A tyrosine, the second of an adjacent pair, stood out in the site on the target, an RNA polymerase sigma factor from Bacteroidales (possibly a single domain of it). It belonged to a largely helical surface that mixed nonpolar side chains with arginines and acidic residues.

Target sequence: MTREQFVKQVGREQAALRRFLTALCCGDSAEADDIAQETLIKAYLHSSQYDERGQFAAWLMKIAYRVFIDLHRRQKSRTELPIEKALMLQGDNRSDEAFRYQELHSALATLSEMMRTSILLYYMQGYQVKEIAGITDSSESAVRKQLSRGREELRHLLEK

Starting minibinder, 64 residues: NDDDVSDEEIEEEIEETKEEIEKVKGKERVKIYKKFAKKYSSSKNREKLAKAAYHAIIVSILNP

Folding the sequences together gives this model.
Amino acid sequence: MTREQFVKQVGREQAALRRFLTALCCGDSAEADDIAQETLIKAYLHSSQYDERGQFAAWLMKIAYRVFIDLHRRQKSRTELPIEKALMLQGDNRSDEAFRYQELHSALATLSEMMRTSILLYYMQGYQVKEIAGITDSSESAVRKQLSRGREELRHLLEK
Amino acid sequence: NDDDVSDEEIEEEIEETKEEIEKVKGKERVKIYKKFAKKYSSSKNREKLAKAAYHAIIVSILNP
Repeated sequence: MTREQFVKQVGREQAALRRFLTALCCGDSAEADDIAQETLIKAYLHSSQYDERGQFAAWLMKIAYRVFIDLHRRQKSRTELPIEKALMLQGDNRSDEAFRYQELHSALATLSEMMRTSILLYYMQGYQVKEIAGITDSSESAVRKQLSRGREELRHLLEK
Repeated sequence: NDDDVSDEEIEEEIEETKEEIEKVKGKERVKIYKKFAKKYSSSKNREKLAKAAYHAIIVSILNP
């Protein structure tokens, strides 16, 4: 892939990538932007390895997921939980809508990282189970299980 | 281009998009959101576009 092709593809995908990462980080836009920047740097450095028969968006999401996982595993001594961080970052002044977004961010924070990723790739990005399995380097069976469990947990939390 | 669209116009389209999402089921919801998000790709609108995406997730979980 040429530098020009890479820049063009990033321009098409960056907004969706950053929205995905913001939700994955449970509303922490600053952390999401840091992960997005590292993702784009790594994607550029590995762009010669990109198989152009595939989908650039899915390839980029795979790198983003890896960056996110590596970051959270390296922060093993952190005491702040994702749910506490999401609550601290609330600020929308429309009370009904702000409450629903807080509920979603809080609910996502209760999910495992794999489960949260699967839910967002499926419902926000519109990927199929096979594509999600490729992005997360897991089996389709594992993805189906993560989606089923994630949906059930979210339903209970959002219904109250 | 989406840089010339007013905040009020975008918020109105967000509400229309949320209504469309409520009228359908399954994978059609994410299709509606993605079509809307493609139209408004500017980073200045990221948080506003997230509202439509979050609505689609919530409705899909509660009313699959």

That tyrosine, target Tyr123, lay against the binder's third helix, which supplied most of the interface. All structures and outcomes here were predicted computationally rather than measured, and real binding may differ. Each step mutated the best design up to that point, termed the parent sequence, and was compared with it.

## Step 1: positions 46 and 61

The mutations p.Arg46Glu and p.Ile61Arg altered the third helix. Binder Arg46 had formed a salt bridge with target Asp33 and lain against Arg18 and Arg19, while Ile61 had contacted target Tyr123, Arg151, Leu154, Arg155 and Leu158. Predicted binding after these mutations was far weaker, and no reliable pose emerged. Each may have placed a charge beside like charges, though their effects could not be separated.

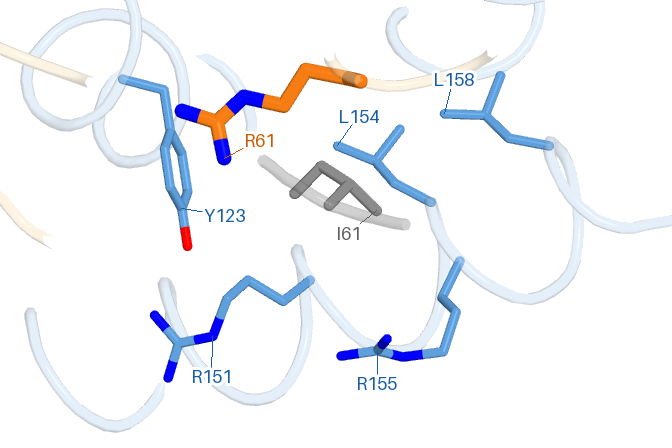
Mutation p.Ile61Arg on the parent's pose, with the old side chain gray, the new one orange, and target Tyr123, Arg151, Leu154, Arg155 and Leu158 blue. Each close-up shows one of several predicted models, with close polar atoms joined by dashes; a bond that most other predictions lack is treated as absent in the text.

## Step 2: positions 54 and 57

In the same helix, p.Tyr54Met was paired with p.Ile57Leu. Binder Tyr54 had nestled among target Ala23, Tyr101, Leu104, His105 and Met124, hydrogen bonding to His105; Ile57 had touched target Leu104 and Tyr123. The binder bearing both was predicted to engage the target far less tightly than the parent sequence. Its placement was uncertain, but losing the ring and its hydroxyl was a plausible cause.

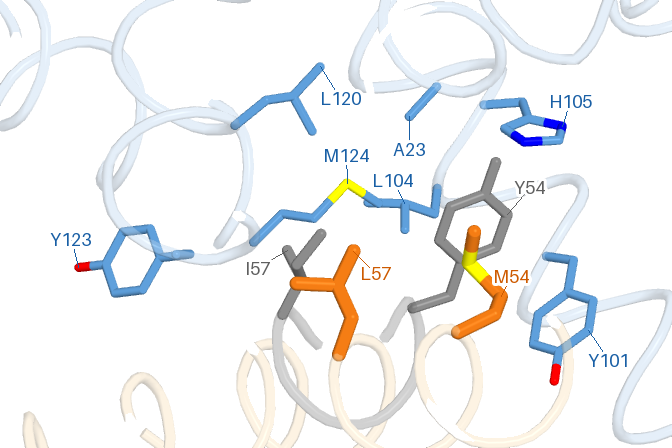
Mutations p.Tyr54Met and p.Ile57Leu on the parent's pose, near target Tyr101, Leu104, His105 and Tyr123.

## Step 3: position 30

The mutation p.Val30Tyr enlarged a second-helix residue that had rested on Gly126, in a target loop. This variant's computed binding was far weaker than that of the parent sequence. No dependable complex was obtained; so close to the target backbone, a ring may have lacked room.

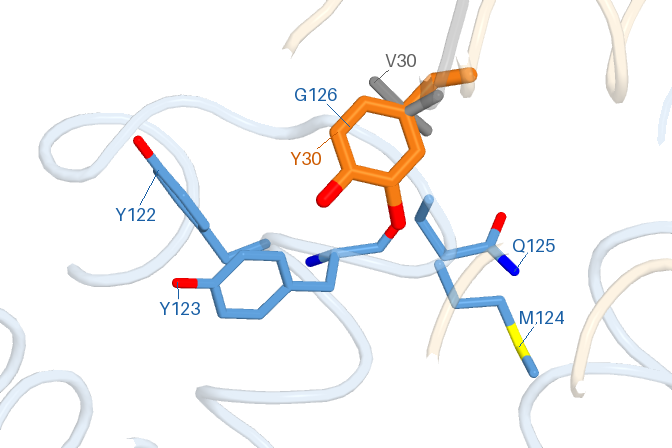
Mutation p.Val30Tyr beside target residues Tyr122 to Gly126.

## Step 4: positions 33 and 54

Here p.Tyr33Glu replaced a second-helix residue hydrogen bonded to target Arg19, and p.Tyr54Gln replaced the ring lying against target Tyr101 and His105. Binding afterwards was predicted to be much weaker, with the pose unresolved. Glutamine can form hydrogen bonds but probably could not supply the ring's broad packing surface; the glutamate's share remained unknown.

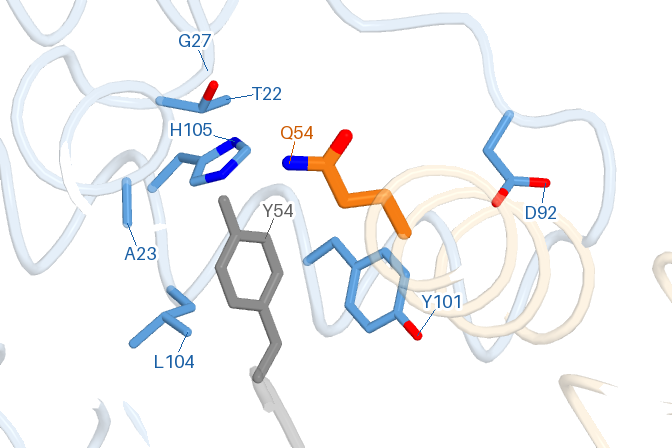
Mutation p.Tyr54Gln on the parent's pose, near target Ala23, Tyr101, Leu104 and His105.

## Step 5: positions 57 and 60

Both p.Ile57Gln and p.Ser60Tyr changed third-helix residues that had touched target Tyr123, with Ile57 also reaching Leu104. In the model, the binder carrying them held the target far less tightly than the parent sequence. It could not be placed reliably. A polar amide on a nonpolar patch, crowding by the added ring, or both could have been responsible.

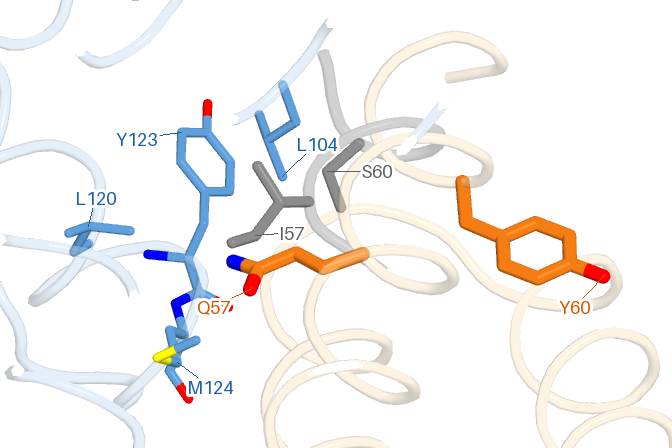
Mutations p.Ile57Gln and p.Ser60Tyr on the parent's pose, with target Leu104, Leu120, Tyr123 and Met124.

## Step 6: position 60

The binder serine beside target Tyr123 was next changed alone, by p.Ser60Met. For this variant, expected binding fell far below that of the parent sequence, and no trustworthy pose was found. As with the preceding tyrosine, the result suggested little space for a large side chain here.

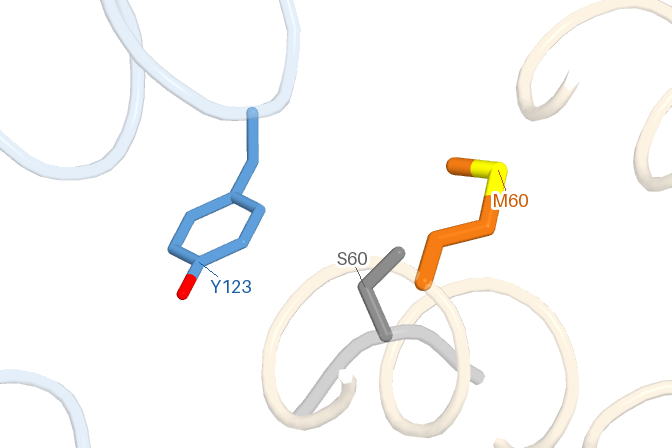
Mutation p.Ser60Met next to target Tyr123.

## Step 7: position 18

In the first helix, p.Lys18His replaced the salt-bridge partner of target Glu97. Modelled binding after the mutation was far weaker, leaving the new contacts undefined. Histidine, shorter and mostly uncharged at neutral pH, probably could not sustain the ion pair.

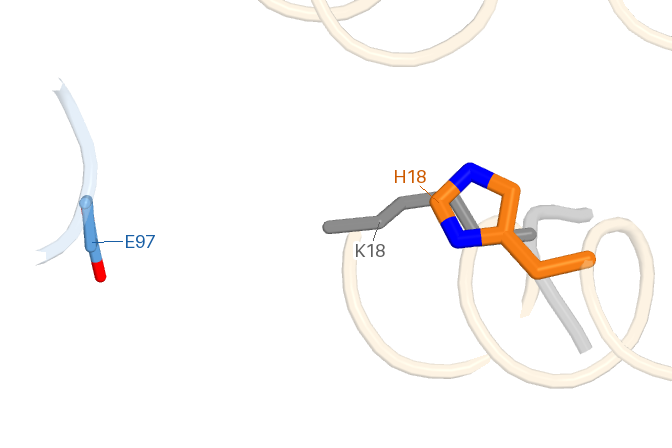
Mutation p.Lys18His with target Glu97.

## Step 8: positions 11 and 61

This step combined p.Glu11Gln, at a first-helix position without stable target contact, and p.Ile61Gln, at the residue packed among target Tyr123, Leu154 and Leu158. The resulting binder was predicted to engage far less tightly than the parent sequence. Its pose was indeterminate; polarity at position 61 seemed the likelier cause, although it was not isolated.

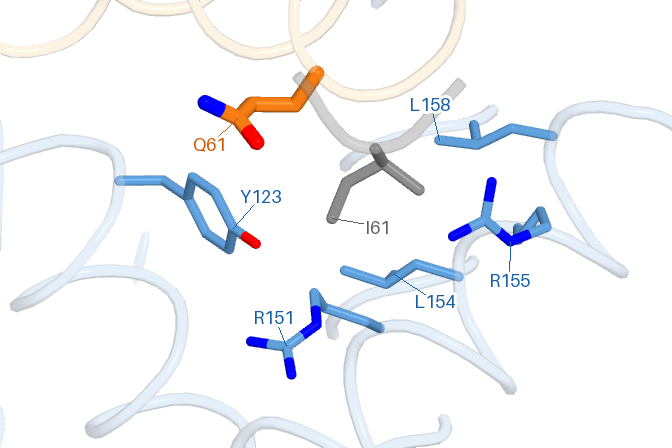
Mutation p.Ile61Gln on the parent's pose, among target Tyr123, Leu154 and Leu158.

## Step 9: position 14

The mutation p.Ile14Met changed a first-helix residue that had made no persistent contact with the target. This variant's predicted binding was far stronger than that of the parent sequence, which it replaced. Met14 made no lasting target contact either, and binder Arg46 lost its packing against target Arg18 and its salt bridge to Asp33. The contacts did not explain the gain; flexible methionine may have let the binder's own helices settle differently.

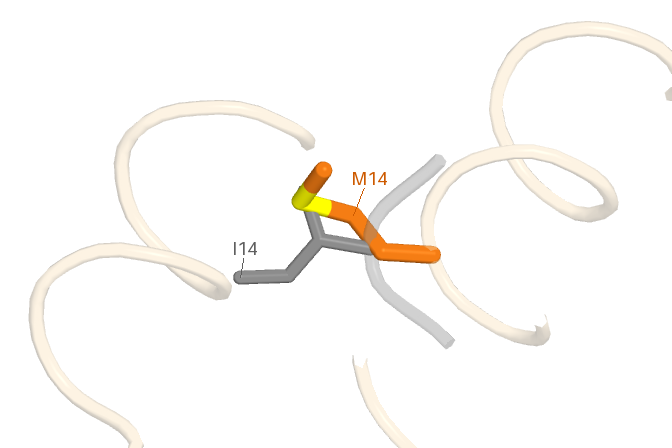
Mutation p.Ile14Met, with no target residue near enough to be drawn.

## Step 10: positions 43 and 49

On the Met14 background, p.Ser43Pro altered a loop residue with no regular target partner, and p.Leu49Thr a third-helix residue that had leaned on target Arg19. The binder bearing both was computed to engage more tightly than the parent sequence, and both were carried forward.

Thr49 hydrogen bonded to Arg19, while Pro43 gained no partner. Binder Tyr33 left Arg19 to pack against target Met124 and bond to its backbone, as binder Ala53 lost contact with that methionine. Binder Lys27 gained a hydrogen bond to the backbone of target Tyr122. A polar partner for the arginine or a stiffer loop could have helped.

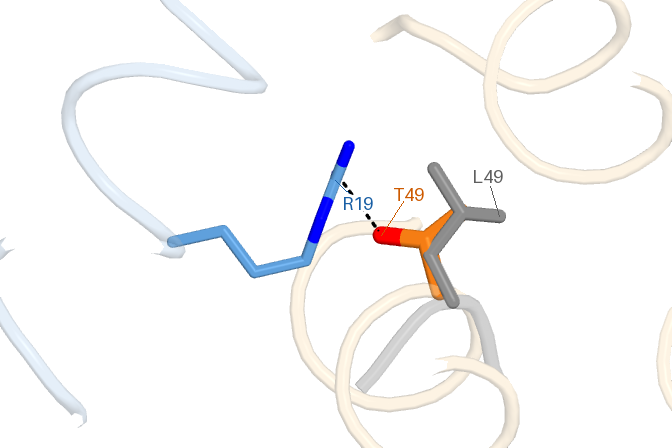
Mutation p.Leu49Thr beside target Arg19.

## Step 11: positions 20 and 61

Next, p.Glu20Gln, at a first-helix position lacking stable target contact, accompanied p.Ile61Leu, at the residue reaching from target Tyr123 to Arg155 and Leu158. Predicted binding after the pair was weaker. Gln20 found no partner, and Leu61 kept target Tyr123, Arg151 and Leu154 but lost Arg155 and Leu158. Side-chain shape therefore appeared to matter as well as nonpolar character.

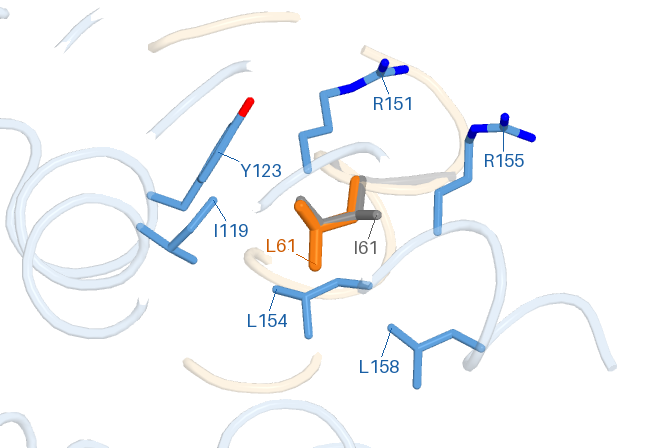
Mutation p.Ile61Leu among target Tyr123, Arg151, Leu154, Arg155 and Leu158.

## Step 12: positions 57 and 62

The mutation p.Ile57Gln recurred, now with p.Leu62Ile near the end of the third helix. Ile57 had covered target Leu104, Tyr123 and Met124, and Leu62 target Leu158 and Glu159. This binder was expected to hold far less tightly than the parent sequence. It lacked a credible pose, and the resemblance to step 5 implicated the glutamine without proving it responsible.

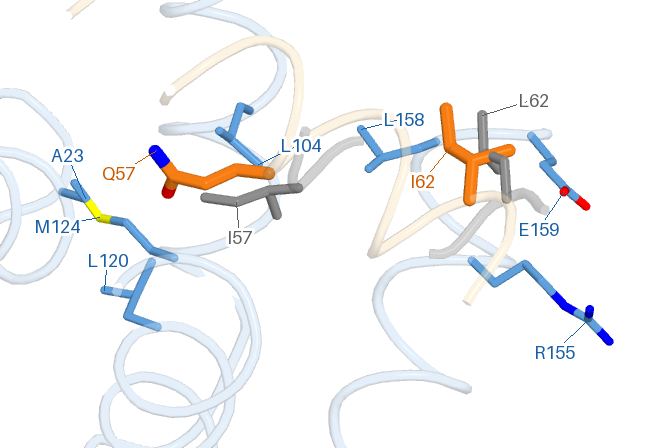
Mutations p.Ile57Gln and p.Leu62Ile with target Leu104, Met124, Leu158 and Glu159.

## Step 13: positions 37 and 61

In the second helix, p.Ala37Tyr enlarged a residue that had only grazed target Arg19, while p.Ile61Glu replaced the isoleucine against target Leu154 and Leu158. The variant's modelled binding was far weaker than that of the parent sequence, and its orientation was uncertain. Despite the nearby target arginines, burying a carboxylate among leucines was probably costly; the tyrosine may also have caused crowding.

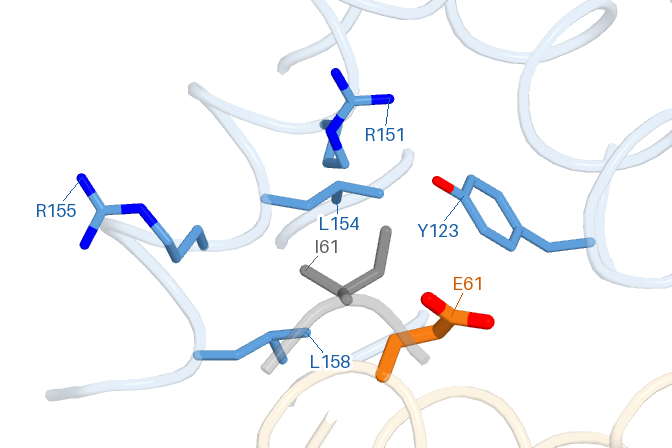
Mutation p.Ile61Glu on the parent's pose, with target Arg151, Leu154, Arg155 and Leu158.

## Step 14: positions 18 and 54

The mutations p.Lys18Arg and p.Tyr54Phe changed the binder's partners for target Glu97 and His105, respectively. Computed binding after them was far weaker. Arg18 retained the salt bridge and packed against Glu97, and Phe54 kept the ring's packing but lost the hydrogen bond to His105. The missing hydroxyl was the most evident explanation, though a cost from arginine could not be excluded.

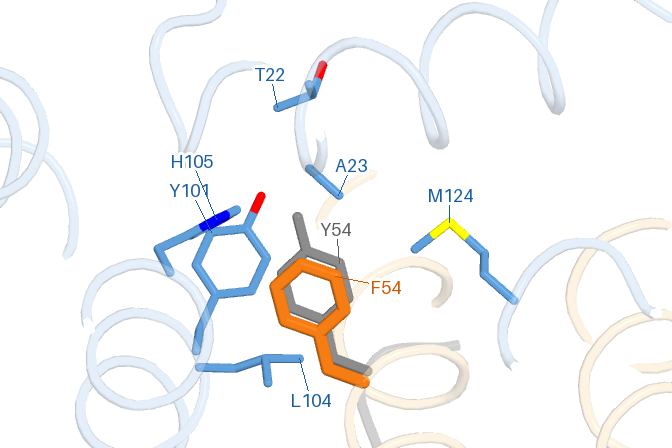
Mutation p.Tyr54Phe among target Ala23, Tyr101, Leu104, His105 and Met124.

## Step 15: positions 51 and 54

In the third helix, p.Lys51Met was joined by p.Tyr54Ile. Lys51 had touched target Glu97 and Tyr101, bonding to the latter through its own backbone, and Tyr54 still lay against target His105 and its surroundings. The binder bearing both was predicted to engage much less tightly than the parent sequence. The pose shifted, with Met51 keeping only Glu97, and Ile54 only Tyr101 and Leu104. Isoleucine was probably too short to span the ring's pocket.

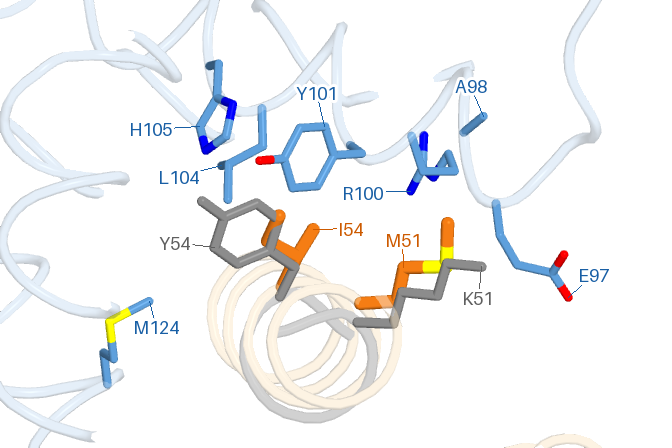
Mutations p.Tyr54Ile and p.Lys51Met near target Glu97, Tyr101, Leu104 and His105.

## Step 16: positions 10 and 50

Here p.Ile10Val shortened a first-helix residue without lasting target contact, and p.Ala50Gln lengthened a third-helix residue that had just brushed target Arg19. This variant's predicted binding was stronger than that of the parent sequence, and both mutations were retained.

Gln50 packed against target Arg19 and Thr22 and hydrogen bonded to the Arg19 backbone. Binder Arg46 bonded to Thr22 and recovered its salt bridge with target Asp33, and binder Ala53 again met target Met124. Since Val10 gained no target contact, the glutamine's reach seemed the likelier cause, although neither mutation was tested alone.

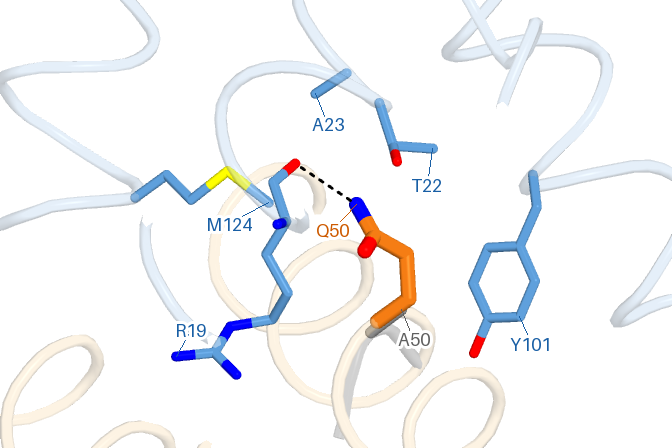
Mutation p.Ala50Gln with target Arg19, Thr22 and Ala23.

## The resulting design and the target's preferences

The best design overall came from step 16 and carried p.Ile10Val, p.Ile14Met, p.Ser43Pro, p.Leu49Thr and p.Ala50Gln. Its interface was modelled with confidence, and its predicted binding was far stronger than that of the starting design.

Final sequence: NDDDVSDEEVEEEMEETKEEIEKVKGKERVKIYKKFAKKYSSPKNREKTQKAAYHAIIVSILNP

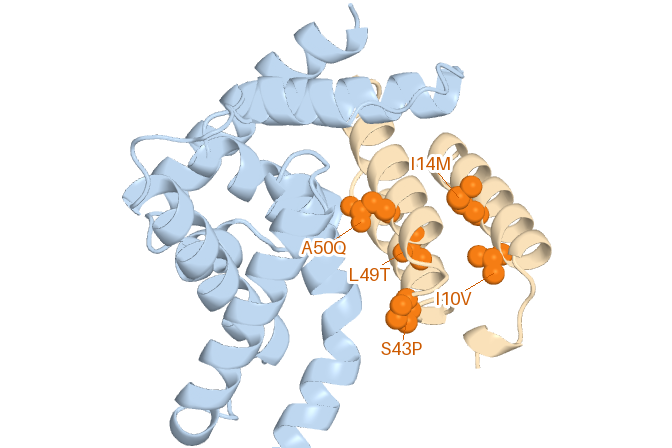
The final complex, with the target pale blue, the binder pale orange and side chains differing from the start as orange spheres.

The predictions favored an interface carried by the binder's third helix. They preferred tyrosine at 54, offering both a ring and a hydroxyl for target His105, and isoleucines at 57 and 61 for the nonpolar surface around target Tyr123. Position 60 did best as the small serine, and binder Ile58 and Leu62 extended the packing.

Around this core, the favored design had Lys18 opposite target Glu97, Arg46 opposite Asp33, a compact Val30, and Tyr33 and Gln50 bonding to the target backbone. Methionine at 14 showed that a residue outside the interface could also matter greatly. The predictions disfavored bulk at 30 or 60 and histidine at 18. On the less direct evidence of paired mutations, they also argued against polar residues at 57, polar or charged residues at 61, and every replacement tried for Tyr54.